Target, the ribonuclease P protein component from Bdellovibrionales: MNKTKQNKTEQNKLVTLNLKEDFSNLKKNGNTFRPVSWALFNYKKNIYTYSRFAWTIPSYLATAVIRNRLKRWCRTIAKEHKDLNNNDINIVFLRQKKDFYKNLNYETFSSGLKKALQNIQK

Starting antibody Fv: VH: EVQLQQSGAELVKPGSSVKISCKTSGDTSTFALYNWVKQSHGKSLEWIGNIYNDGSDTRYNQKFKGKATLTVDKSSSTAYIQLNSLTSEDSAVYYCARRAVVTTKRGNRTQDYWGQGTTLTVSS VL: DIVMTQSPASLSASVGDTVTITCRASEFIGIEVTWYQQKQGGSPQLLVYAADNLEDAVPSRFSGSGSGTQFSLKINRLQPEDFGTYYCQHFSESLSAFGGGTKLEIK

In silico complex, binder last:
């Protein structure tokens, strides 16, 4: 009954930052990079063989439906790229014009973030 | 090749302090985490705390707060543990371990190297 | 704090046997469990990291498994050189916890 949902939740926990101390360390000691006008990366090398992801999507950016879509897209990006390098990464979404996130498509979202993820190691 | 060399055995009196060193040779530039571990004779391994090799953050097991202080000298690639107010309960072998990630043809891989251990004896 | 409960505490087995050592975490910890072997008089040696990744020099008769709260180390076709003490460890950047160890004695 819940195997697929439970497997998704366990996989998401494996690729996401989970502890307050990890967020504090990232904020205090990390680097900041702005790959696109609507998001920035706060990132730091970790000691795992994979990357861990978080996302900050303030409630004022869009409706709950649109914010949940962005979360799903972030999880997809995290799963696809967790083995590219070994960084802790918080994707911070920035205030934009009205309806920007409503009109954002996955191709634009993913291409902008994918290129940035590939360049963190360099 | 990465190697960790610890300072030699210590015989000390109760109430004193000791500082044990752990020097990394080989790859000294890779981002890494030093862990310190206590092993009393015939007992299990007990985590004391950790420190990054760049000195940016330090974490302690609550049991060892006030007992242990971890530091790093970046220029010499040497990690230190200072143990204070020693009692016979502090007699043990103390290990340092260095964990890092390296990229190989087969992907990212964990390195986890241990020093030889430093025997501390606290005797009245 | 996270507690790793390792069992059994000691184990006696014959050459050729298959043995399994288990480790249970007091809460969900994902996949970050490390297994070590410590021979008498030596430092711990890495066997497995991230639950199931075998260190290159370690024989393939060793294997790790598990996620969440339940983890195991399995040794197939036990050899004389496999005796010693085995430890599980939950490892993270913010904390670490060792299991109590399993002393493996070869008959």
């Amino acid at each position: 009954m819940n195997k697929t949902k439970q497997n998704k939740t366990e996989q998401n926990k494996l690729v996401t930052l989970n502890l307050k101390e990890d967020f504090s360390n990232l904020k205090k000691n990390g680097n900041t990079f702005r790959p696109v006008s609507w998001a920035l990366f706060n990132y730091k090398k970790n000691i795992y063989t994979y990357s861990r992801f978080a996302w900050t999507i303030p409630s004022y950016l869009a409706t709950a439906v649109i914010r949940n879509r962005l979360k799903r897209w972030c999880r997809t990006i995290a799963k696809e790229h967790k083995d590219l390098n070994n960084n802790d990464i918080n994707i911070v979404f920035l205030r934009q014009k009205k309806d920007f996130y409503k009109n954002l498509n996955y191709e634009t979202f993913s291409s902008g973030l994918k290129k940035a993820l590939q360049n963190i190691q360099k | 090749e990465v190697q960790l060399q610890q300072s030699g055995a210590e015989l000390v009196k109760p109430g004193s302090s000791v500082k044990i060193s752990c020097k990394t040779s080989g790859d000294t530039s890779t981002f890494a985490l030093y862990n310190w571990v206590k092993q009393s004779h015939g007992k299990s391994l007990e985590w004391i705390g950790n420190i990054y090799n760049d000195g940016s953050d330090t974490r302690y097991n609550q049991k060892f707060k006030g007992k242990a202080t971890l530091t790093v000298d970046k220029s010499s690639s040497t990690a230190y543990i200072q143990l204070n107010s020693l009692t016979s309960e502090d007699s043990a072998v103390y290990y340092c371990a260095r964990r890092a990630v390296v990229t190989t043809k087969r992907g990212n891989r964990t390195q986890d190297y241990w020093g030889q251990g430093t025997t501390l004896t606290v005797s009245s | 704090d996270i507690v790793m409960t390792q069992s059994p505490a000691s184990l006696s087995a014959s050459v050729g046997d298959t043995v399994t050592i288990t480790c249970r975490a007091s809460e969900f910890i994902g996949i970050e469990v490390t297994w070590y072997q410590q021979k008498q008089g030596g430092s711990p040696q890495l066997l497995v990291y991230a639950a199931d990744n075998l260190e290159d020099a370690v024989p393939s008769r060793f294997s790790g498994s598990g996620s969440g709260t339940q983890f195991s180390l399995k040794i197939n076709r036990l050899q004389p050189e496999d005796f010693g003490t085995y430890y599980c460890q939950h490892f993270s950047e913010s904390l670490s916890a060792f299991g109590g160890g399993t002393k493996l004695e070869i008959k």

The site centered on the target loop from N46 to Y50, with helical K13 and L14 alongside. HC F31, HC L33 and LC F91 gathered around I47, HC V101 and HC N108 met T49, and LC I31 and LC E32 covered Y50.

HC and LC mark heavy- and light-chain residues, numbered sequentially along each chain; unmarked residues belong to the target. Every structure and binding effect here was predicted by computation, not measured.

## Mutant 1

LC F28W + LC S92A was predicted to be advantageous and became the incumbent. In CDR-L1, the phenylalanine had reached only K13, whereas the larger indole lay against E10, K13 and L14, plausibly covering the helix better. LC 92 only grazed Y48 either way. HC R59 also gained a salt bridge to D22, and neither swap was tested alone.

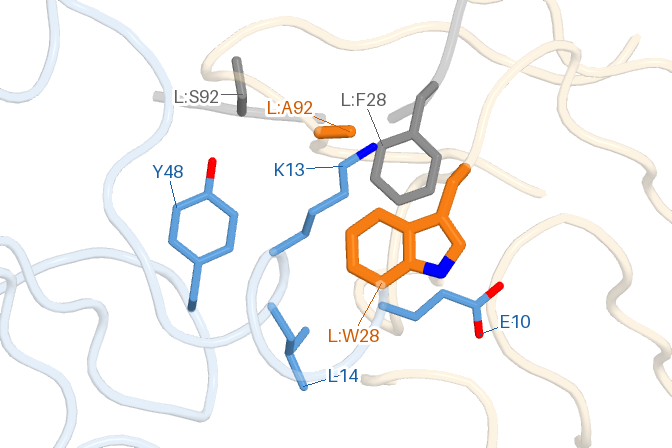
LC F28W + LC S92A near E10, K13, L14 and Y48, with old side chains gray, new ones orange and target residues blue. Here and below, any dashes link polar atoms that lie close in one sampled model; only those that persist from model to model count as bonds in the text.

## Mutant 2

The calculation strongly disfavored HC N108K + LC W28F. In CDR-H3, the asparagine had hydrogen-bonded to the backbones of T49 and N85. Lysine bonded to N85 and N86 instead, the phenylalanine found no stable partner, and the binder shifted. HC R99 also lost its hydrogen bond to the I47 backbone.

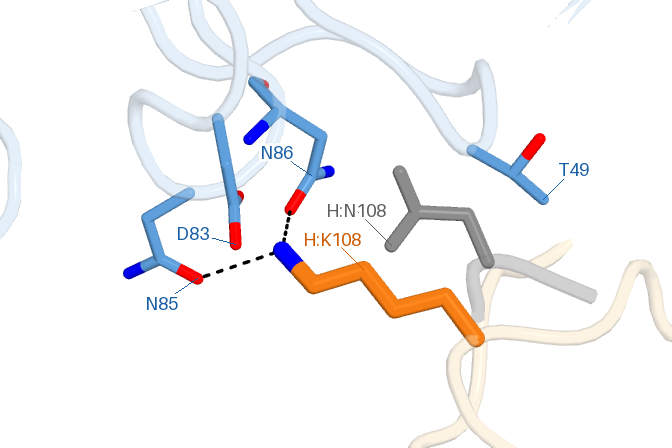
HC N108K near T49, D83, N85 and N86, with the old binder laid onto the new pose.

## Mutant 3

HC L33T + HC R99L was predicted to be severely damaging, leaving no reliable binding mode. Both positions had engaged I47. Threonine made a hydrophobic contact more polar, and leucine could not donate arginine's hydrogen bond; either might have been responsible.

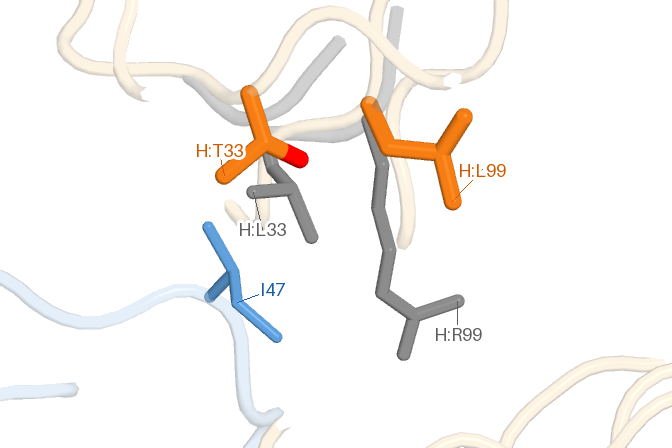
HC L33T + HC R99L near I47, with the mutant laid onto the earlier pose.

## Mutant 4

HC Y52R + HC N108Q was heavily disfavored and could not be docked with confidence. The CDR-H2 tyrosine had rested against I47, probably a poor neighbor for a charge. Glutamine kept the amide, but its extra length may have spoiled the bonds to T49 and N85.

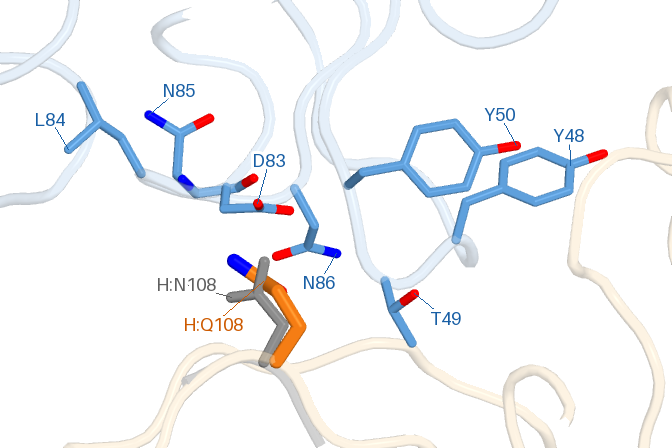
HC N108Q near T49, N85 and their neighbors, with the mutant laid onto the earlier pose.

## Mutant 5

For LC I31S + LC E32Y, the predicted damage was large, and the pose was again uncertain. Isoleucine had touched Y50, while glutamate had spanned Y48 to Y50 and hydrogen-bonded to T49's side chain and backbone. Serine offered less hydrophobic surface, and tyrosine probably could not reproduce those bonds.

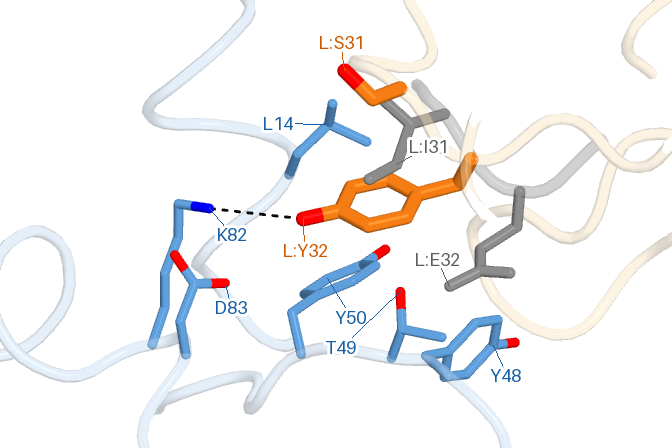
LC I31S + LC E32Y near Y48, T49 and Y50.

## Mutant 6

LC I31D + LC E93M was strongly disfavored by the calculation. Methionine preserved the CDR-L3 contact with L19, but aspartate only brushed Y50, and LC A50 lost T49. Replacing a hydrophobe with a charge beside the Y50 ring was the likelier problem, though it was not isolated.

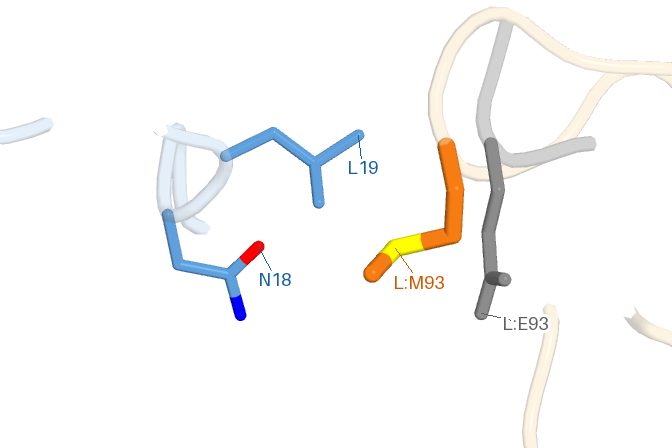
LC E93M near N18 and L19.

## Mutant 7

LC W28F + LC E32L was predicted to be very damaging. Phenylalanine retained only E10 on the helix, and leucine, unable to hydrogen-bond through its side chain, retained only Y48. The binder moved, losing the bonds from HC R99 to I47 and from LC F91 to Y48.

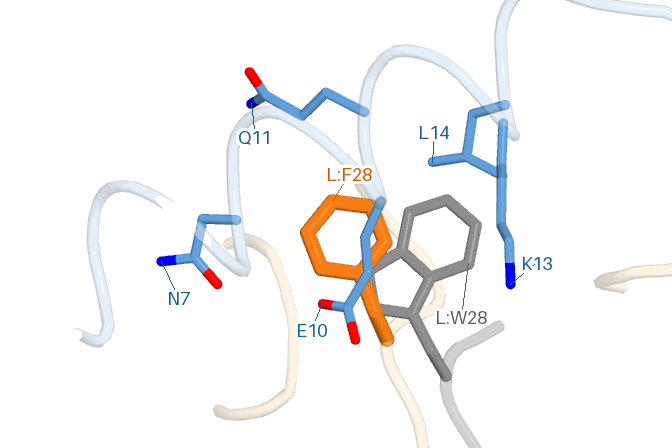
LC W28F near E10, K13 and L14.

## Mutant 8

The calculation disfavored HC N108T + LC A50N. Threonine still touched T49 but made neither of asparagine's backbone bonds. The new CDR-L2 asparagine turned a simple T49 contact into a hydrogen bond, yet LC E32 lost its own bonds there, so the new one apparently did not compensate.

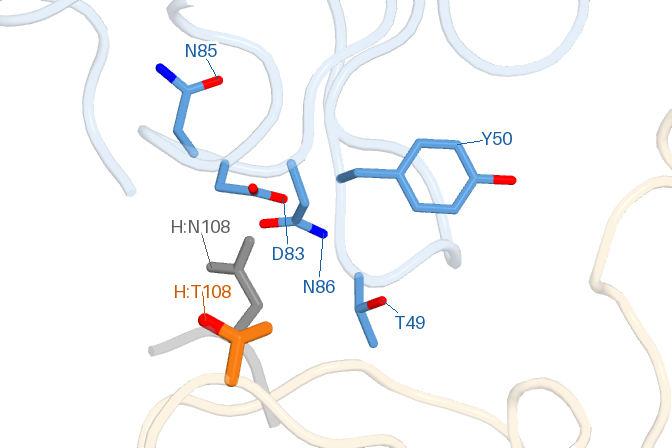
HC N108T near T49, D83 and N85.

## Mutant 9

HC A100V was predicted to be tolerated, with essentially no change, so the incumbent stayed. Neither side chain engaged the target consistently, which probably explained the indifference, although neighboring HC V101 lost touch with T49.

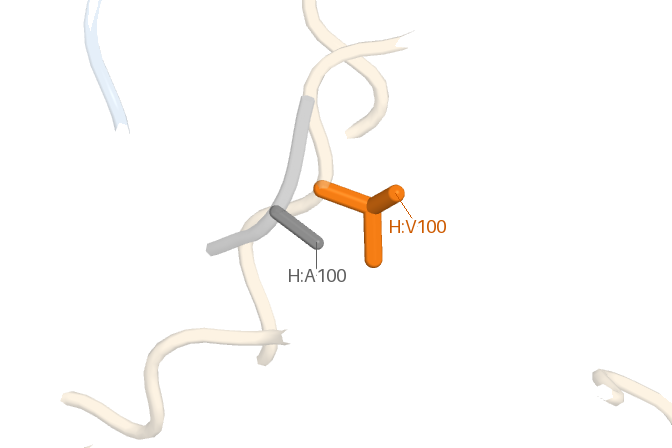
HC A100V, with no target residue close enough to draw.

## Mutant 10

HC A32V + LC Y49W was sharply disfavored. Valine lost alanine's faint I47 contact, while the framework tryptophan touched T49 as tyrosine had. The added bulk may have displaced the loop: the pose changed, and HC R99 and LC E32 lost their bonds to I47 and T49, respectively.

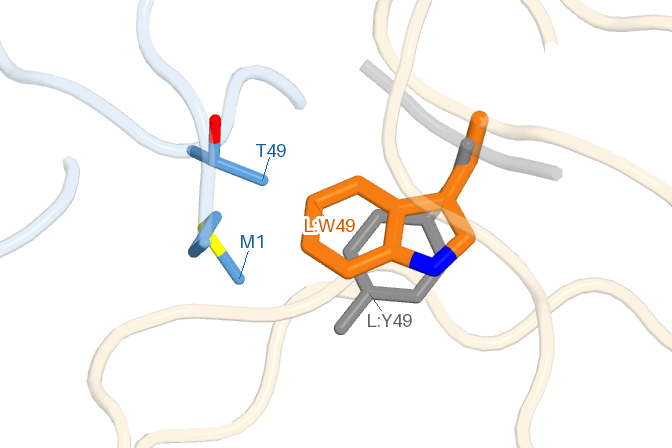
LC Y49W near M1 and T49.

## Mutant 11

HC S56Q + HC V101L was predicted to be highly damaging and gave no dependable pose. Serine had bonded to N25 and touched N29; valine had nestled among I47, Y48, T49 and N86, its backbone bonding to K45. Both replacements were longer and may not have fitted.

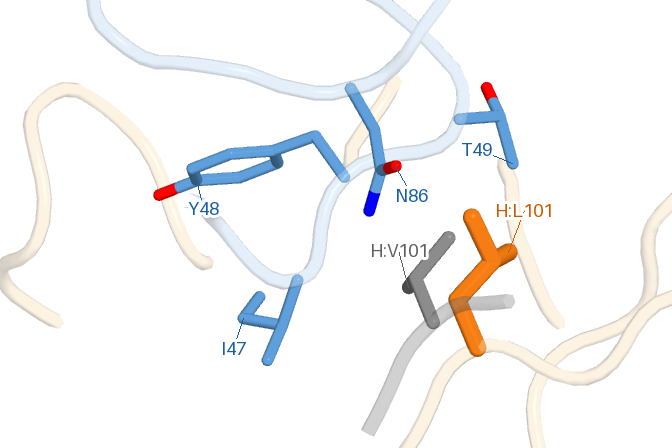
HC V101L near I47, Y48, T49 and N86.

## Mutant 12

HC L33V + HC S56T was favored by the calculation and became the incumbent. Valine kept leucine's I47 contact, while threonine stayed against N29 but gave up serine's bond to N25. HC F31 and HC V101 also lost touch with I47, so the contacts did not explain the gain.

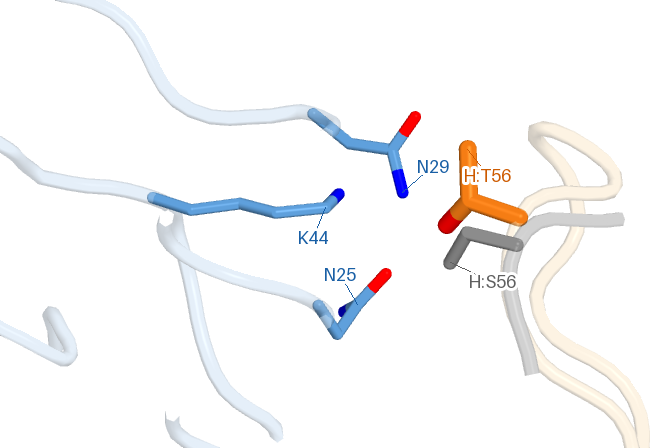
HC S56T near N25, N29 and K44.

## Mutant 13

HC D57S was predicted to be advantageous and was carried forward. This CDR-H2 aspartate had sat close to the like-charged D22, whereas serine merely skimmed N25. With no substantial new contact, relief of repulsion was the likely benefit.

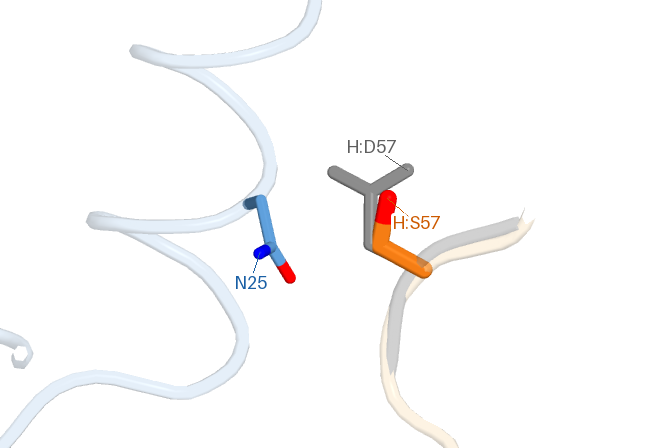
HC D57S near N25.

## Mutant 14

The calculation strongly disfavored HC T56S + HC N108K. Serine recovered the N25 bond and added one to N29 through its backbone. Lysine, however, kept only a T49 contact, where asparagine had by now bonded to the backbones of T49, D83 and N85. The binder shifted and HC R99 released I47. Since serine had served in earlier incumbents, lysine was the stronger suspect.

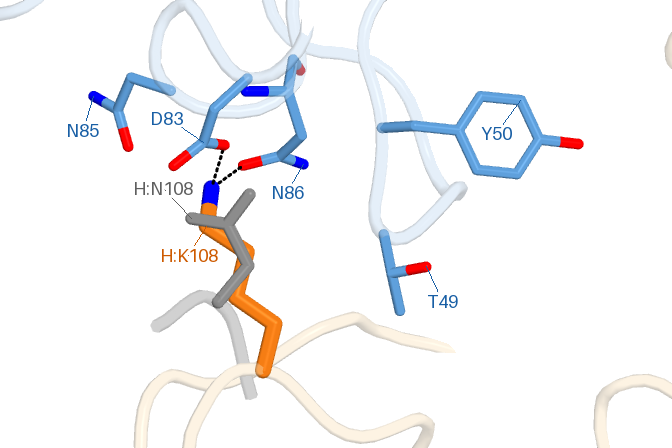
HC N108K near T49, D83, N85 and N86.

## Mutant 15

LC W28F + LC G30N was predicted to be damaging. Glycine had scarcely reached L14, and asparagine added hydrogen bonds to N12 and Y50. Phenylalanine, though, kept K13 and lost tryptophan's L14 contact. Either that loss or the cost of replacing a flexible glycine may have outweighed the new bonds.

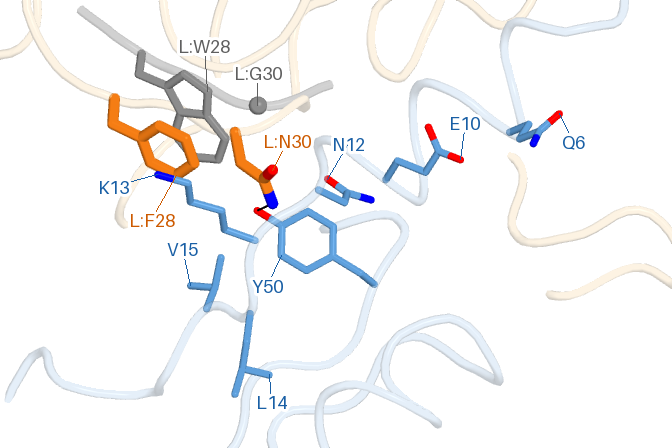
LC W28F + LC G30N near N12, K13, L14 and Y50.

## Mutant 16

LC E32I was disfavored by the calculation. Isoleucine still touched Y48 and Y50 but lost glutamate's hydrogen bonds to T49, and the bond from HC R99 to I47 disappeared too. This lone swap suggested that hydrophobic contact could not replace the carboxylate's bonding.

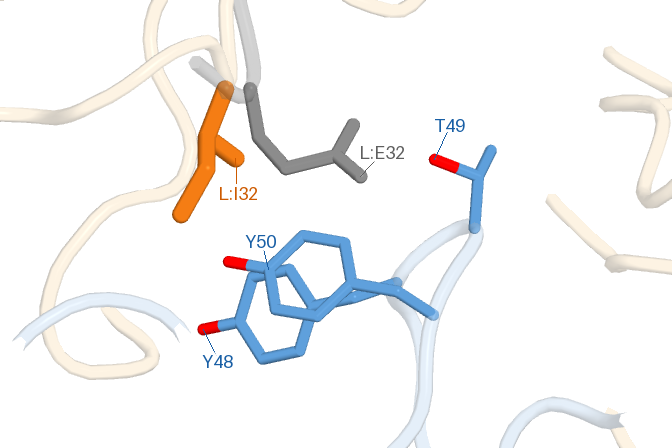
LC E32I near Y48, T49 and Y50.

## The resulting design

Mutant 13 was the overall best, carrying HC L33V + HC S56T + HC D57S + LC F28W + LC S92A. It was strongly favored over the start, with a confidently predicted interface.

Its sequence: VH: EVQLQQSGAELVKPGSSVKISCKTSGDTSTFAVYNWVKQSHGKSLEWIGNIYNDGTSTRYNQKFKGKATLTVDKSSSTAYIQLNSLTSEDSAVYYCARRAVVTTKRGNRTQDYWGQGTTLTVSS VL: DIVMTQSPASLSASVGDTVTITCRASEWIGIEVTWYQQKQGGSPQLLVYAADNLEDAVPSRFSGSGSGTQFSLKINRLQPEDFGTYYCQHFAESLSAFGGGTKLEIK

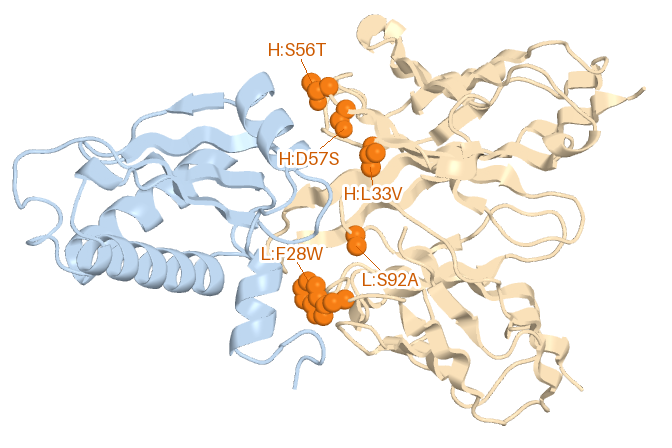
The final complex, with the target pale blue, the binder pale orange and side chains differing from the start as orange spheres.

## What the target wanted

The predictions favored precise hydrogen bonding along the I47 to Y50 loop: arginine at HC 99 for the I47 backbone, glutamate at LC 32 for T49, and asparagine at HC 108 for the T49, D83 and N85 backbones. Every mutant replacing one of these was disfavored, though only LC 32 was tested alone.

Around those bonds, the favored design placed valine at HC 33 and tyrosine at HC 52 against I47, a compact valine at HC 101 against Y48 and T49, and isoleucine at LC 31 against Y50. Tryptophan at LC 28 covered K13 and L14; every mutant restoring phenylalanine fared worse, always alongside another swap. Charges were complementary, with HC D54 pairing with K44, HC R59 with E21 and D22, and a small neutral residue at HC 57.

The predictions argued against an acid near D22 and, less directly, against polar replacements for the hydrophobic contacts or extra bulk beside the central loop. New hydrogen bonds did not rescue mutants that lost the established ones.